Designing a minibinder against a Holliday junction resolvase

The target is the Holliday junction resolvase from Azeevirinae.

Target sequence: MSANKAKGTAWETDLVKFFRAHGIPARRVAQEGFLDSGDLHGLSPFVGQAKNYKSWEEAIRLGLDGAEKQKVNAGEPFGVAFVKRVRRGVGQGYAVMTVQTFADLLRRLYRAEDGIQRE

Starting minibinder: MSREERNRETAEELERELAEMARNASPADQIAAEYYQEFARRVRASGSIDGAEELLDELDAELQRETGGYSPLGQRMFIAAWRFQYDAQHD

Structure prediction before any mutation:
């Protein structure tokens, strides 16, 4: 197993534990599936790629490009890349999304707030 | 109602929910439902939620080895099972 793969698997496991501690049903999906549906699931409306690379640019680019390709197979509207920070807690890692995804989230949030205000 | 009684009732509700999700599902998703129903049956049989998250992960890992992957319906079933055990542990 390459050093990057070993680091990535550990990062994925840490992320799952972190999310589950917050009541979020994250899980890892087996890499040998016939459809490339992404690494991290249970994060609706996201499918996630977890990267622990020395180069953050590479982690963001490959992670987010991968997640954006995988979202259709995952049945999710959005992709996200989780980038590990050296000597930082799991929650201090970066969750990176496209500007388009961020705008779409804001629109969803605004609709939810409008629904709450009607009540 | 005792914690064991609540766990048995909610596990039974989960079994019914999983059966409904599996209605007219693909053969692979029917297999997935069987695994998550087995999880629920084990909790119902014992009335205990101790170790349930580990049991669910073990059954999910076995399912992934058998079916080789992911489906959106299988993911919804996993979420339902996981939320059941999470809520029961934090109630």
């Amino acid at each position: 197993m390459s050093a990057n793969k070993a680091k990535g698997t550990a990062w994925e496991t840490d992320l799952v534990k972190f999310f589950r501690a917050h009541g979020i049903p994250a899980r890892r999906v087996a890499q040998e599936g016939f459809l490339d549906s992404g690494d991290l699931h249970g994060l609706s409306p996201f499918v996630g790629q977890a990267k622990n690379y020395k180069s953050w640019e590479e982690a963001i680019r490959l992670g987010l490009d991968g997640a954006e390709k995988q979202k259709v197979n995952a049945g999710e509207p959005f992709g996200v890349a989780f980038v590990k920070r050296v000597r930082r807690g799991v929650g201090q890692g970066y969750a990176v999304m496209t500007v388009q995804t961020f705008a779409d989230l804001l629109r969803r949030l605004y609709r939810a707030e409008d629904g709450i205000q009607r009540e | 109602m005792s914690r064991e009684e609540r766990n048995r009732e909610t596990a039974e509700e989960l079994e019914r929910e999983l059966a409904e999700m599996a209605r007219n599902a693909s053969p692979a998703d029917q297999i997935a439902a069987e695994y998550y129903q087995e999880f629920a049956r084990r909790v119902r049989a014992s009335g205990s939620i101790d170790g349930a998250e580990e049991l669910l992960d073990e059954l999910d890992a076995e399912l992934q080895r058998e079916t080789g992957g992911y489906s959106p319906l299988g993911q919804r079933m996993f979420i339902a099972a996981w939320r059941f055990q999470y809520d029961a542990q934090h109630d």

All structures and binding outcomes here are computed predictions, not measurements.

What happens with R83→L, in the binder's fourth helix? Prediction: The mutant underperforms the starting design in silico. Arginine only grazes target P25, yet with leucine the binder cannot be placed reliably. So faint a contact does not explain the loss. The starting design remains the parent, the best design so far and the basis for the next mutant.

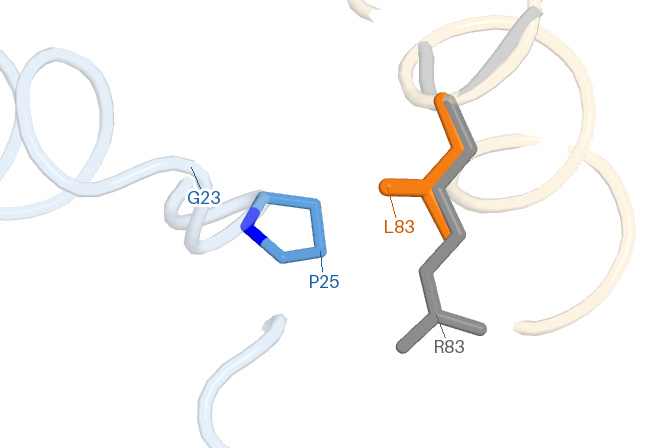
R83→L overlaid on the parent's pose near target G23 and P25, with the old side chain gray, the new one orange and target residues blue. Throughout, dashed lines are the polar contacts of just the one model drawn; the discussion ignores those that don't recur across predictions.

What about combining E53→R and D60→E in helix 3 with Y70→W in the following loop? Prediction: This mutant underperforms badly in silico. In the parent, E53 and D60 form salt bridges with target R20 and R27 respectively, while Y70 lies against target V29, S37, H41 and A74. The mutant has no dependable docking position. Arginine at 53 may repel target R20, but the substitutions cannot be judged separately.

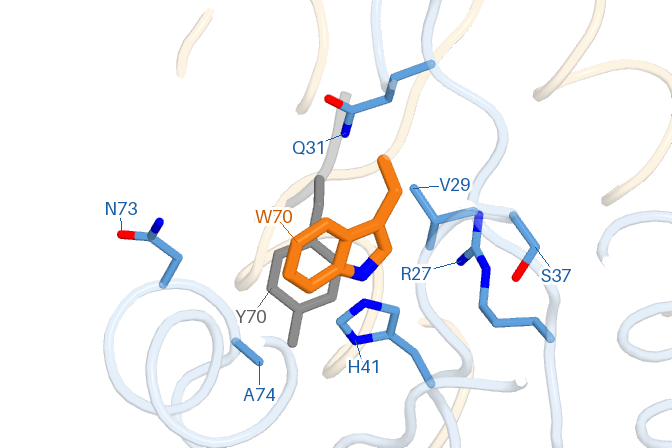
Y70→W, with target residues including V29, S37, H41 and A74.

How does W82→F in helix 4 fare? Prediction: In silico, it underperforms the parent. Phenylalanine meets the same target residues as tryptophan, R20, G23, I24 and P25, and binder F78 gains a contact with P25. The smaller ring probably covers this patch less fully, so tryptophan stays.

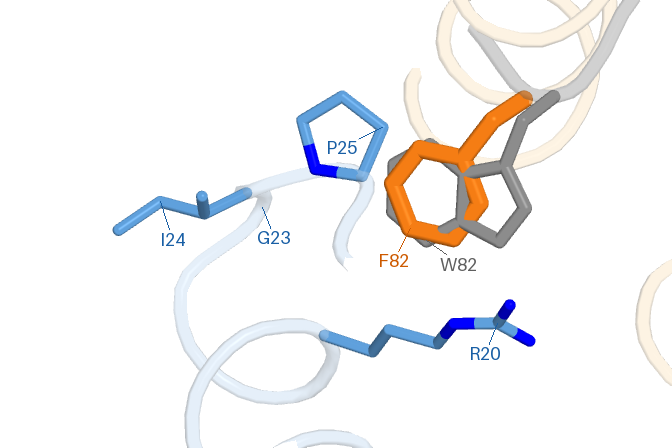
W82→F beside target R20, G23, I24 and P25.

What does F78→W do, one turn earlier on that helix? Prediction: It outperforms the parent in silico and is carried forward. Phenylalanine rests against target R27. Tryptophan keeps that contact, reaches target R20 and forms a hydrogen bond to the backbone of target P25. Its broader ring and its NH donor, which phenylalanine lacks, plausibly account for the gain. Elsewhere, binder P72 and Q75 settle against target G75 and H41, while binder Q64 loses a backbone hydrogen bond with target R28.

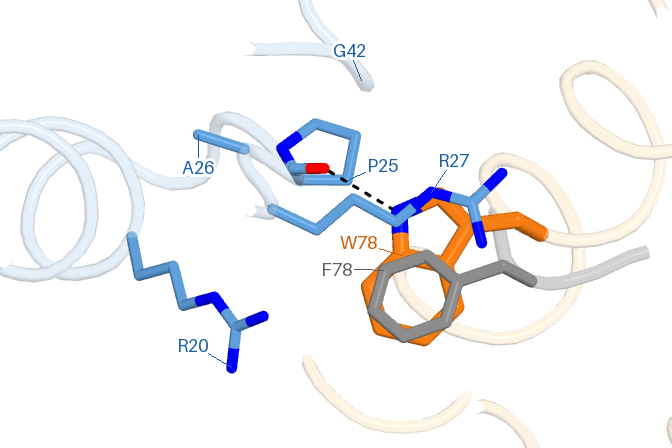
F78→W, with target residues including R20, P25 and R27.

And Q75→D, also in helix 4? Prediction: The mutant outperforms in silico and becomes the parent. Glutamine's hydrogen bond to target R27 turns into a salt bridge. The bond to the target's G42 backbone survives, though packing against target H41 is lost. Pairing with the positive arginine seems to outweigh the cost of putting a negative charge near target E76.

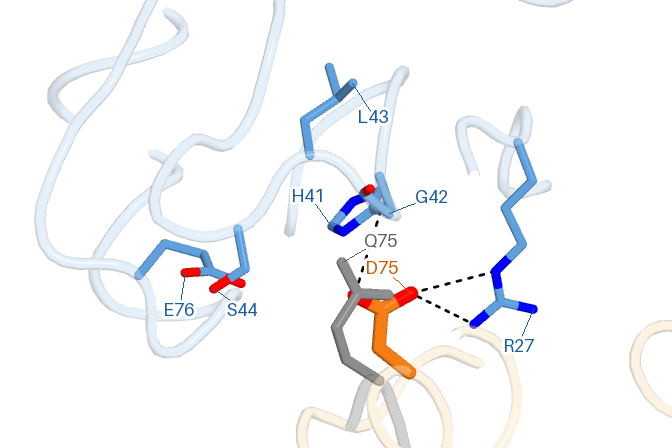
Q75→D, with target residues including R27, H41, G42 and E76.

What follows from W82→L? Prediction: It underperforms by a wide margin in silico. Leucine still touches target R20 and P25 but gives up G23 and I24. Binder D60 and D75 gain some packing, and D75 loses its bond to target G42. Together with the phenylalanine result, this suggests that the patch needs a broad, flat ring, which can lie along the backbone exposed at a glycine.

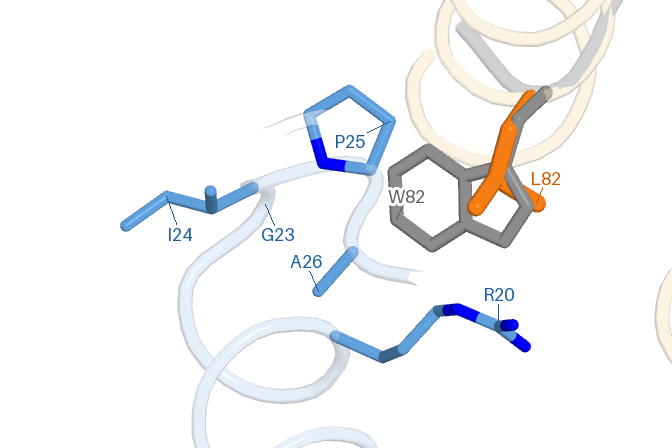
W82→L beside target R20, G23, I24, P25 and A26.

How does R83→L behave in the current parent? Prediction: The two designs are about level in silico, and arginine stays. Leucine sits against target P25, which arginine only brushes, without evident benefit. The same substitution hurt the starting design, so its effect appears to depend on the surrounding interface.

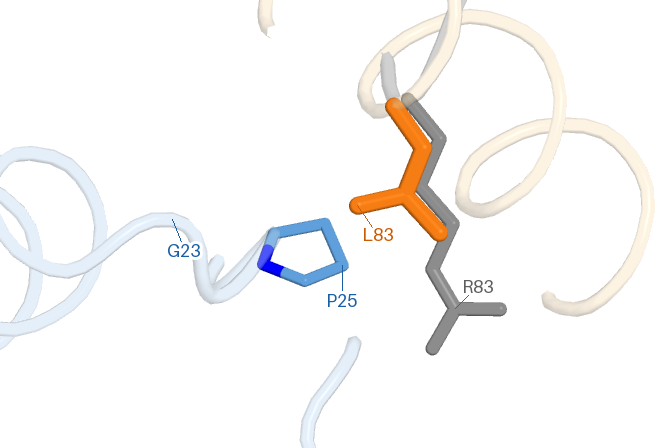
R83→L near target G23 and P25.

What is the effect of I79→T in helix 4? Prediction: Threonine outperforms isoleucine in silico and is kept. Isoleucine contacts target P25 and G42, and threonine only P25. Meanwhile, binder D60 gains packing against target R27, and binder D75 trades its bond to target G42 for a hydrogen bond and packing with target H41. A smaller side chain here may let its neighbors seat better.

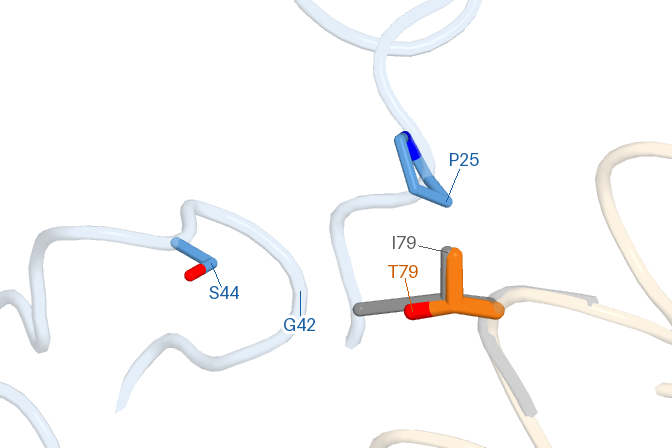
I79→T beside target P25, G42 and S44.

What if D57→M and Q64→A in helix 3 accompany Y70→N in the loop? Prediction: In silico, the combination greatly underperforms the parent. Methionine forfeits the salt bridge to target R20, and alanine loses glutamine's hydrogen bonds to the target backbone at R28 and A30. Asparagine bonds to target R27 and H41, replacing tyrosine's contacts with H41, N73 and A74. Binder D60 and W78 also lose packing against the target's arginines. The missing polar links from helix 3 are a plausible cause, though no substitution is isolated.

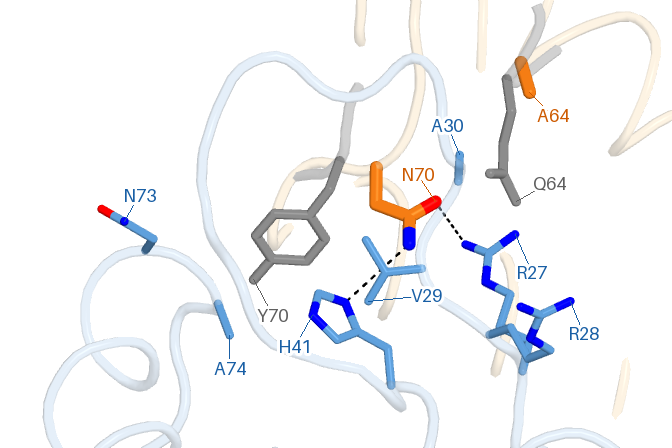
Y70→N and Q64→A, with target residues including R27, R28, A30 and H41.

How do Y70→A, R83→L and D91→A work together? Prediction: This mutant outperforms the parent in silico, and all three substitutions carry forward. Tyrosine's packing on target H41, N73 and A74 disappears, along with its backbone hydrogen bonds, and alanine rests on target V29 instead. Binder position 83 still only skims the surface, and position 91, at the chain's end, has no lasting contact before or after. The contacts do not explain the gain or single out a substitution.

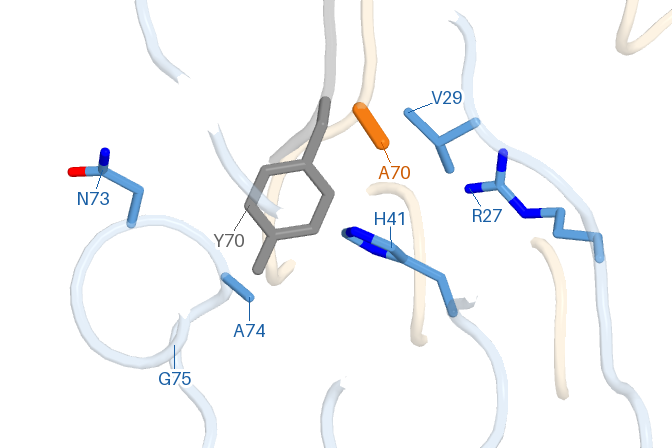
Y70→A, with target residues including V29, H41, N73 and A74.

What does D57→Q do on its own? Prediction: The mutant underperforms in silico. The salt bridge to target R20 becomes a hydrogen bond from a neutral side chain, and new packing of binder L83 on target P25 does not compensate. The negative charge itself seems to matter, and aspartate is retained.

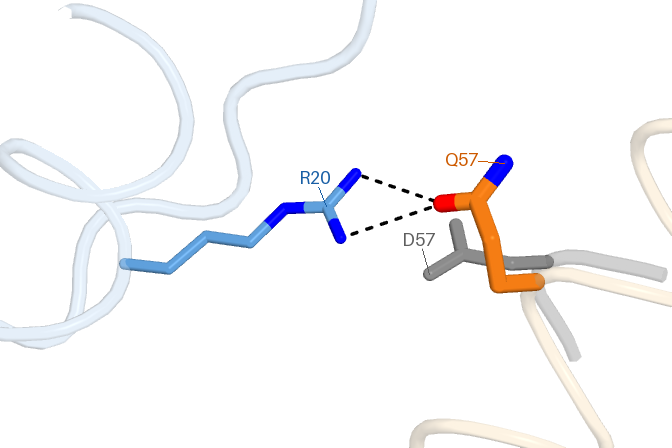
D57→Q beside target R20.

What comes of D57→F and D75→Y, along with G69→L in the loop? Prediction: The trio underperforms severely in silico. No reliable bound arrangement emerges. In the parent, D57 pairs with target R20, D75 engages target R27 and H41, and G69 lightly touches target V29 and A30. Replacing both acids with aromatic rings probably costs those salt bridges, though added bulk in the loop could also contribute.

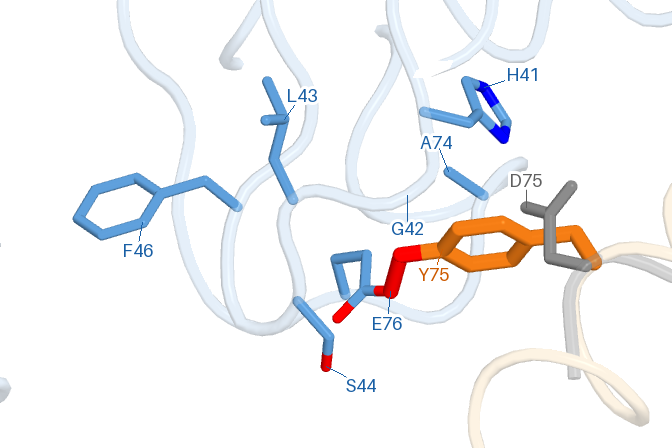
D75→Y, with target residues including H41, G42 and E76.

Where does L83→F leave the design? Prediction: It roughly ties with the parent in silico and is not adopted. Phenylalanine leans on target P25, whereas leucine only grazes G23 and P25. Closer contact at this edge of the interface again seems to add little.

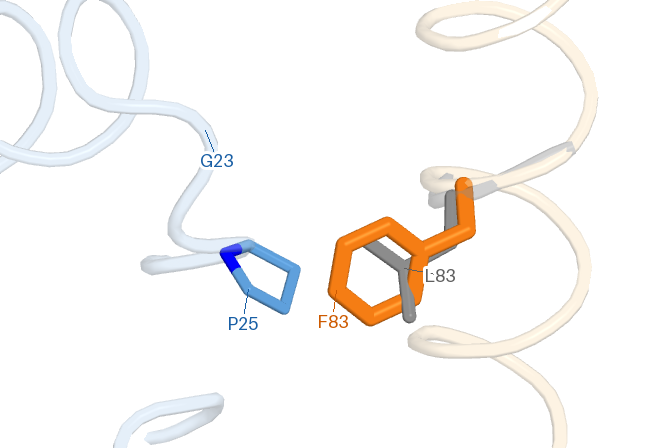
L83→F near target G23 and P25.

What about L83→R, restoring the original residue? Prediction: Performance in silico is essentially unchanged, so leucine stays. Arginine, like leucine, scarcely reaches target P25. This reversal suggests that the earlier gain from three substitutions came from Y70→A, D91→A or both.

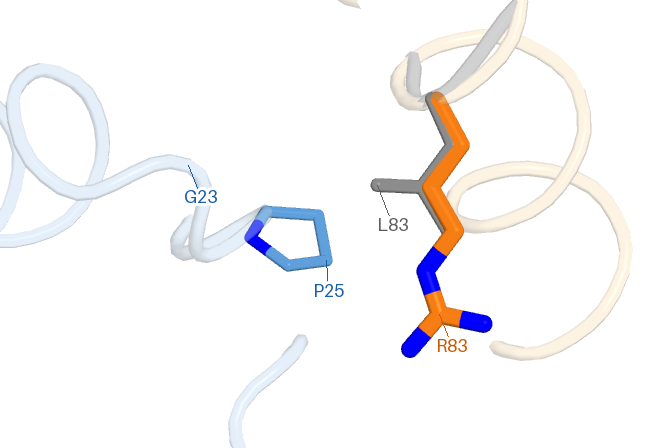
L83→R near target G23 and P25.

How does the loop respond to A70→S? Prediction: Serine is on a par with alanine in silico. It keeps the contact with target V29 and adds a hydrogen bond to target R27. That bond may merely repay the cost of taking the hydroxyl out of water. The parent keeps alanine.

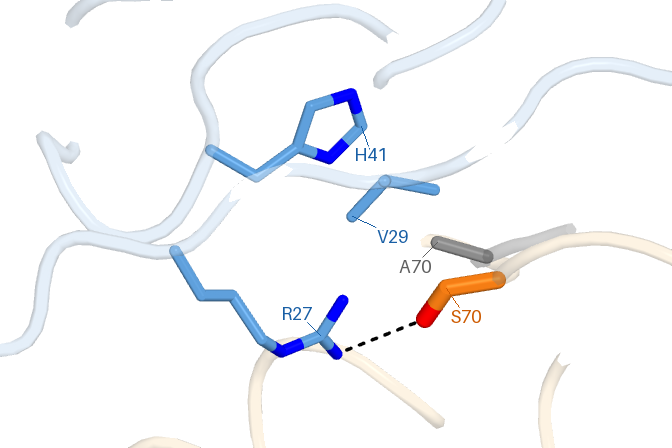
A70→S beside target R27, V29 and H41.

What happens with Y86→W, late in helix 4? Prediction: The mutant neither outperforms nor underperforms in silico, and tyrosine remains. Either ring lies against target G23, and the larger one finds no new partner, which may be why it brings no advantage.

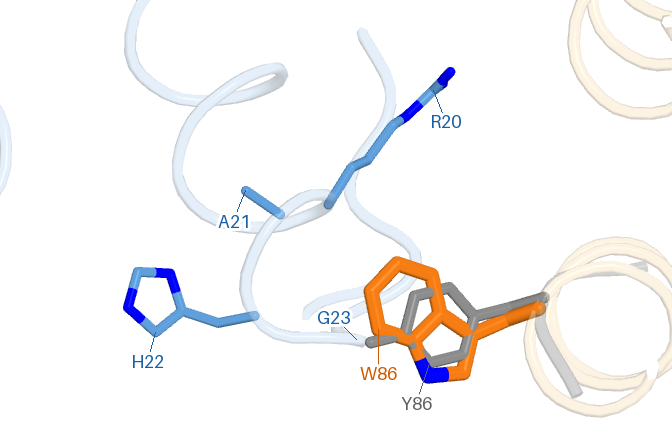
Y86→W near target R20, A21, H22 and G23.

How does D60→E fare alone? Prediction: In silico it about matches the parent, which keeps aspartate. Both acids lie against target R27 and form a salt bridge with it, so the extra length appears tolerable. This points toward E53→R or Y70→W in the earlier loss involving D60→E, although the parent was different then.

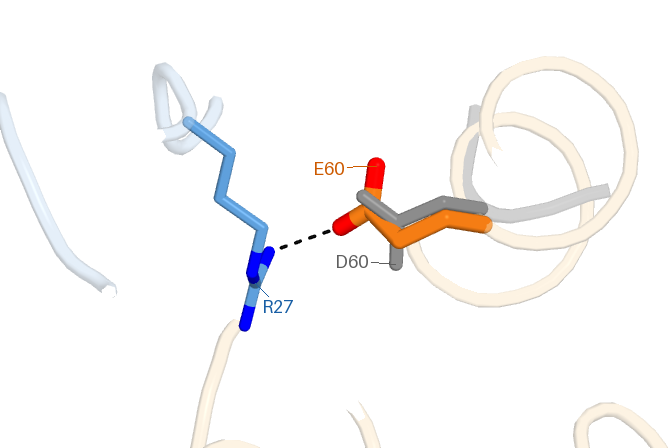
D60→E beside target R27.

What does T79→Y do? Prediction: Tyrosine underperforms threonine in silico. Both contact target P25, so the contacts alone offer no explanation. Since threonine also did better than isoleucine, a reasonable inference is that this position suits a compact side chain.

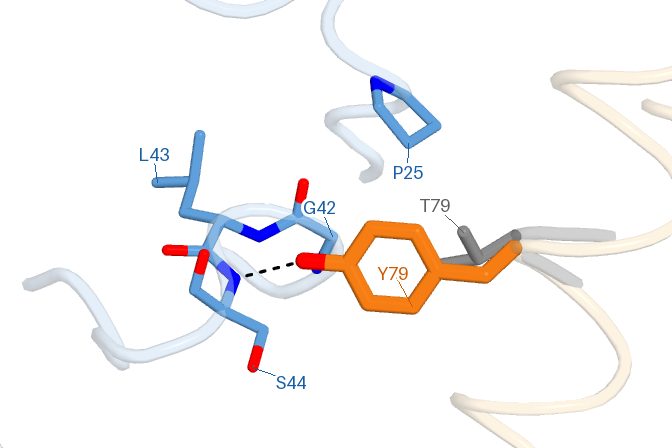
T79→Y beside target P25, G42, L43 and S44.

The best design overall carries Y70→A, Q75→D, F78→W, I79→T, R83→L and D91→A. It far outperforms the starting design in silico, and its interface is predicted with confidence.

Final sequence: MSREERNRETAEELERELAEMARNASPADQIAAEYYQEFARRVRASGSIDGAEELLDELDAELQRETGGASPLGDRMWTAAWLFQYDAQHA

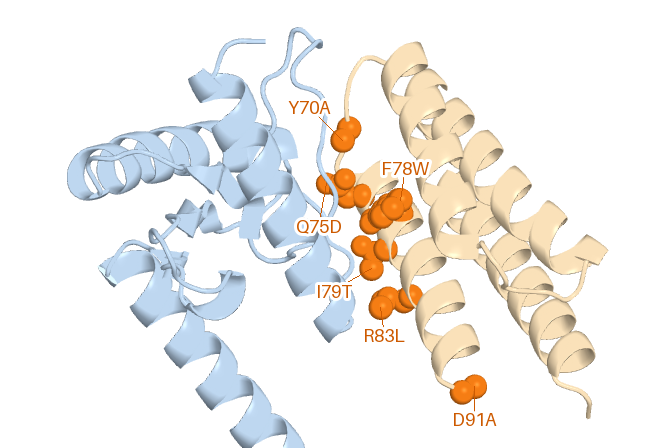
The final complex, with the target pale blue, the binder pale orange and side chains that differ from the start as orange spheres.

The predictions favor a binder that surrounds target R20 and R27 with acids and broad aromatic rings. Binder E53 and D57 pair with R20, while D75 and either aspartate or glutamate at 60 pair with R27. Tryptophan at 78 spans both arginines and bonds to the target's P25 backbone, and tryptophan at 82 covers target R20, G23, I24 and P25. Binder Q64 adds hydrogen bonds to the target backbone, though it is never tested alone.

Around that core, the predictions favor a compact threonine at binder position 79 and accept alanine or serine at 70, tyrosine or tryptophan at 86, and varied side chains at 83 once the rest is in place. They argue against shrinking W82, neutralizing D57 or putting a bulky ring at 79, and against combinations that remove acids facing the target's arginines.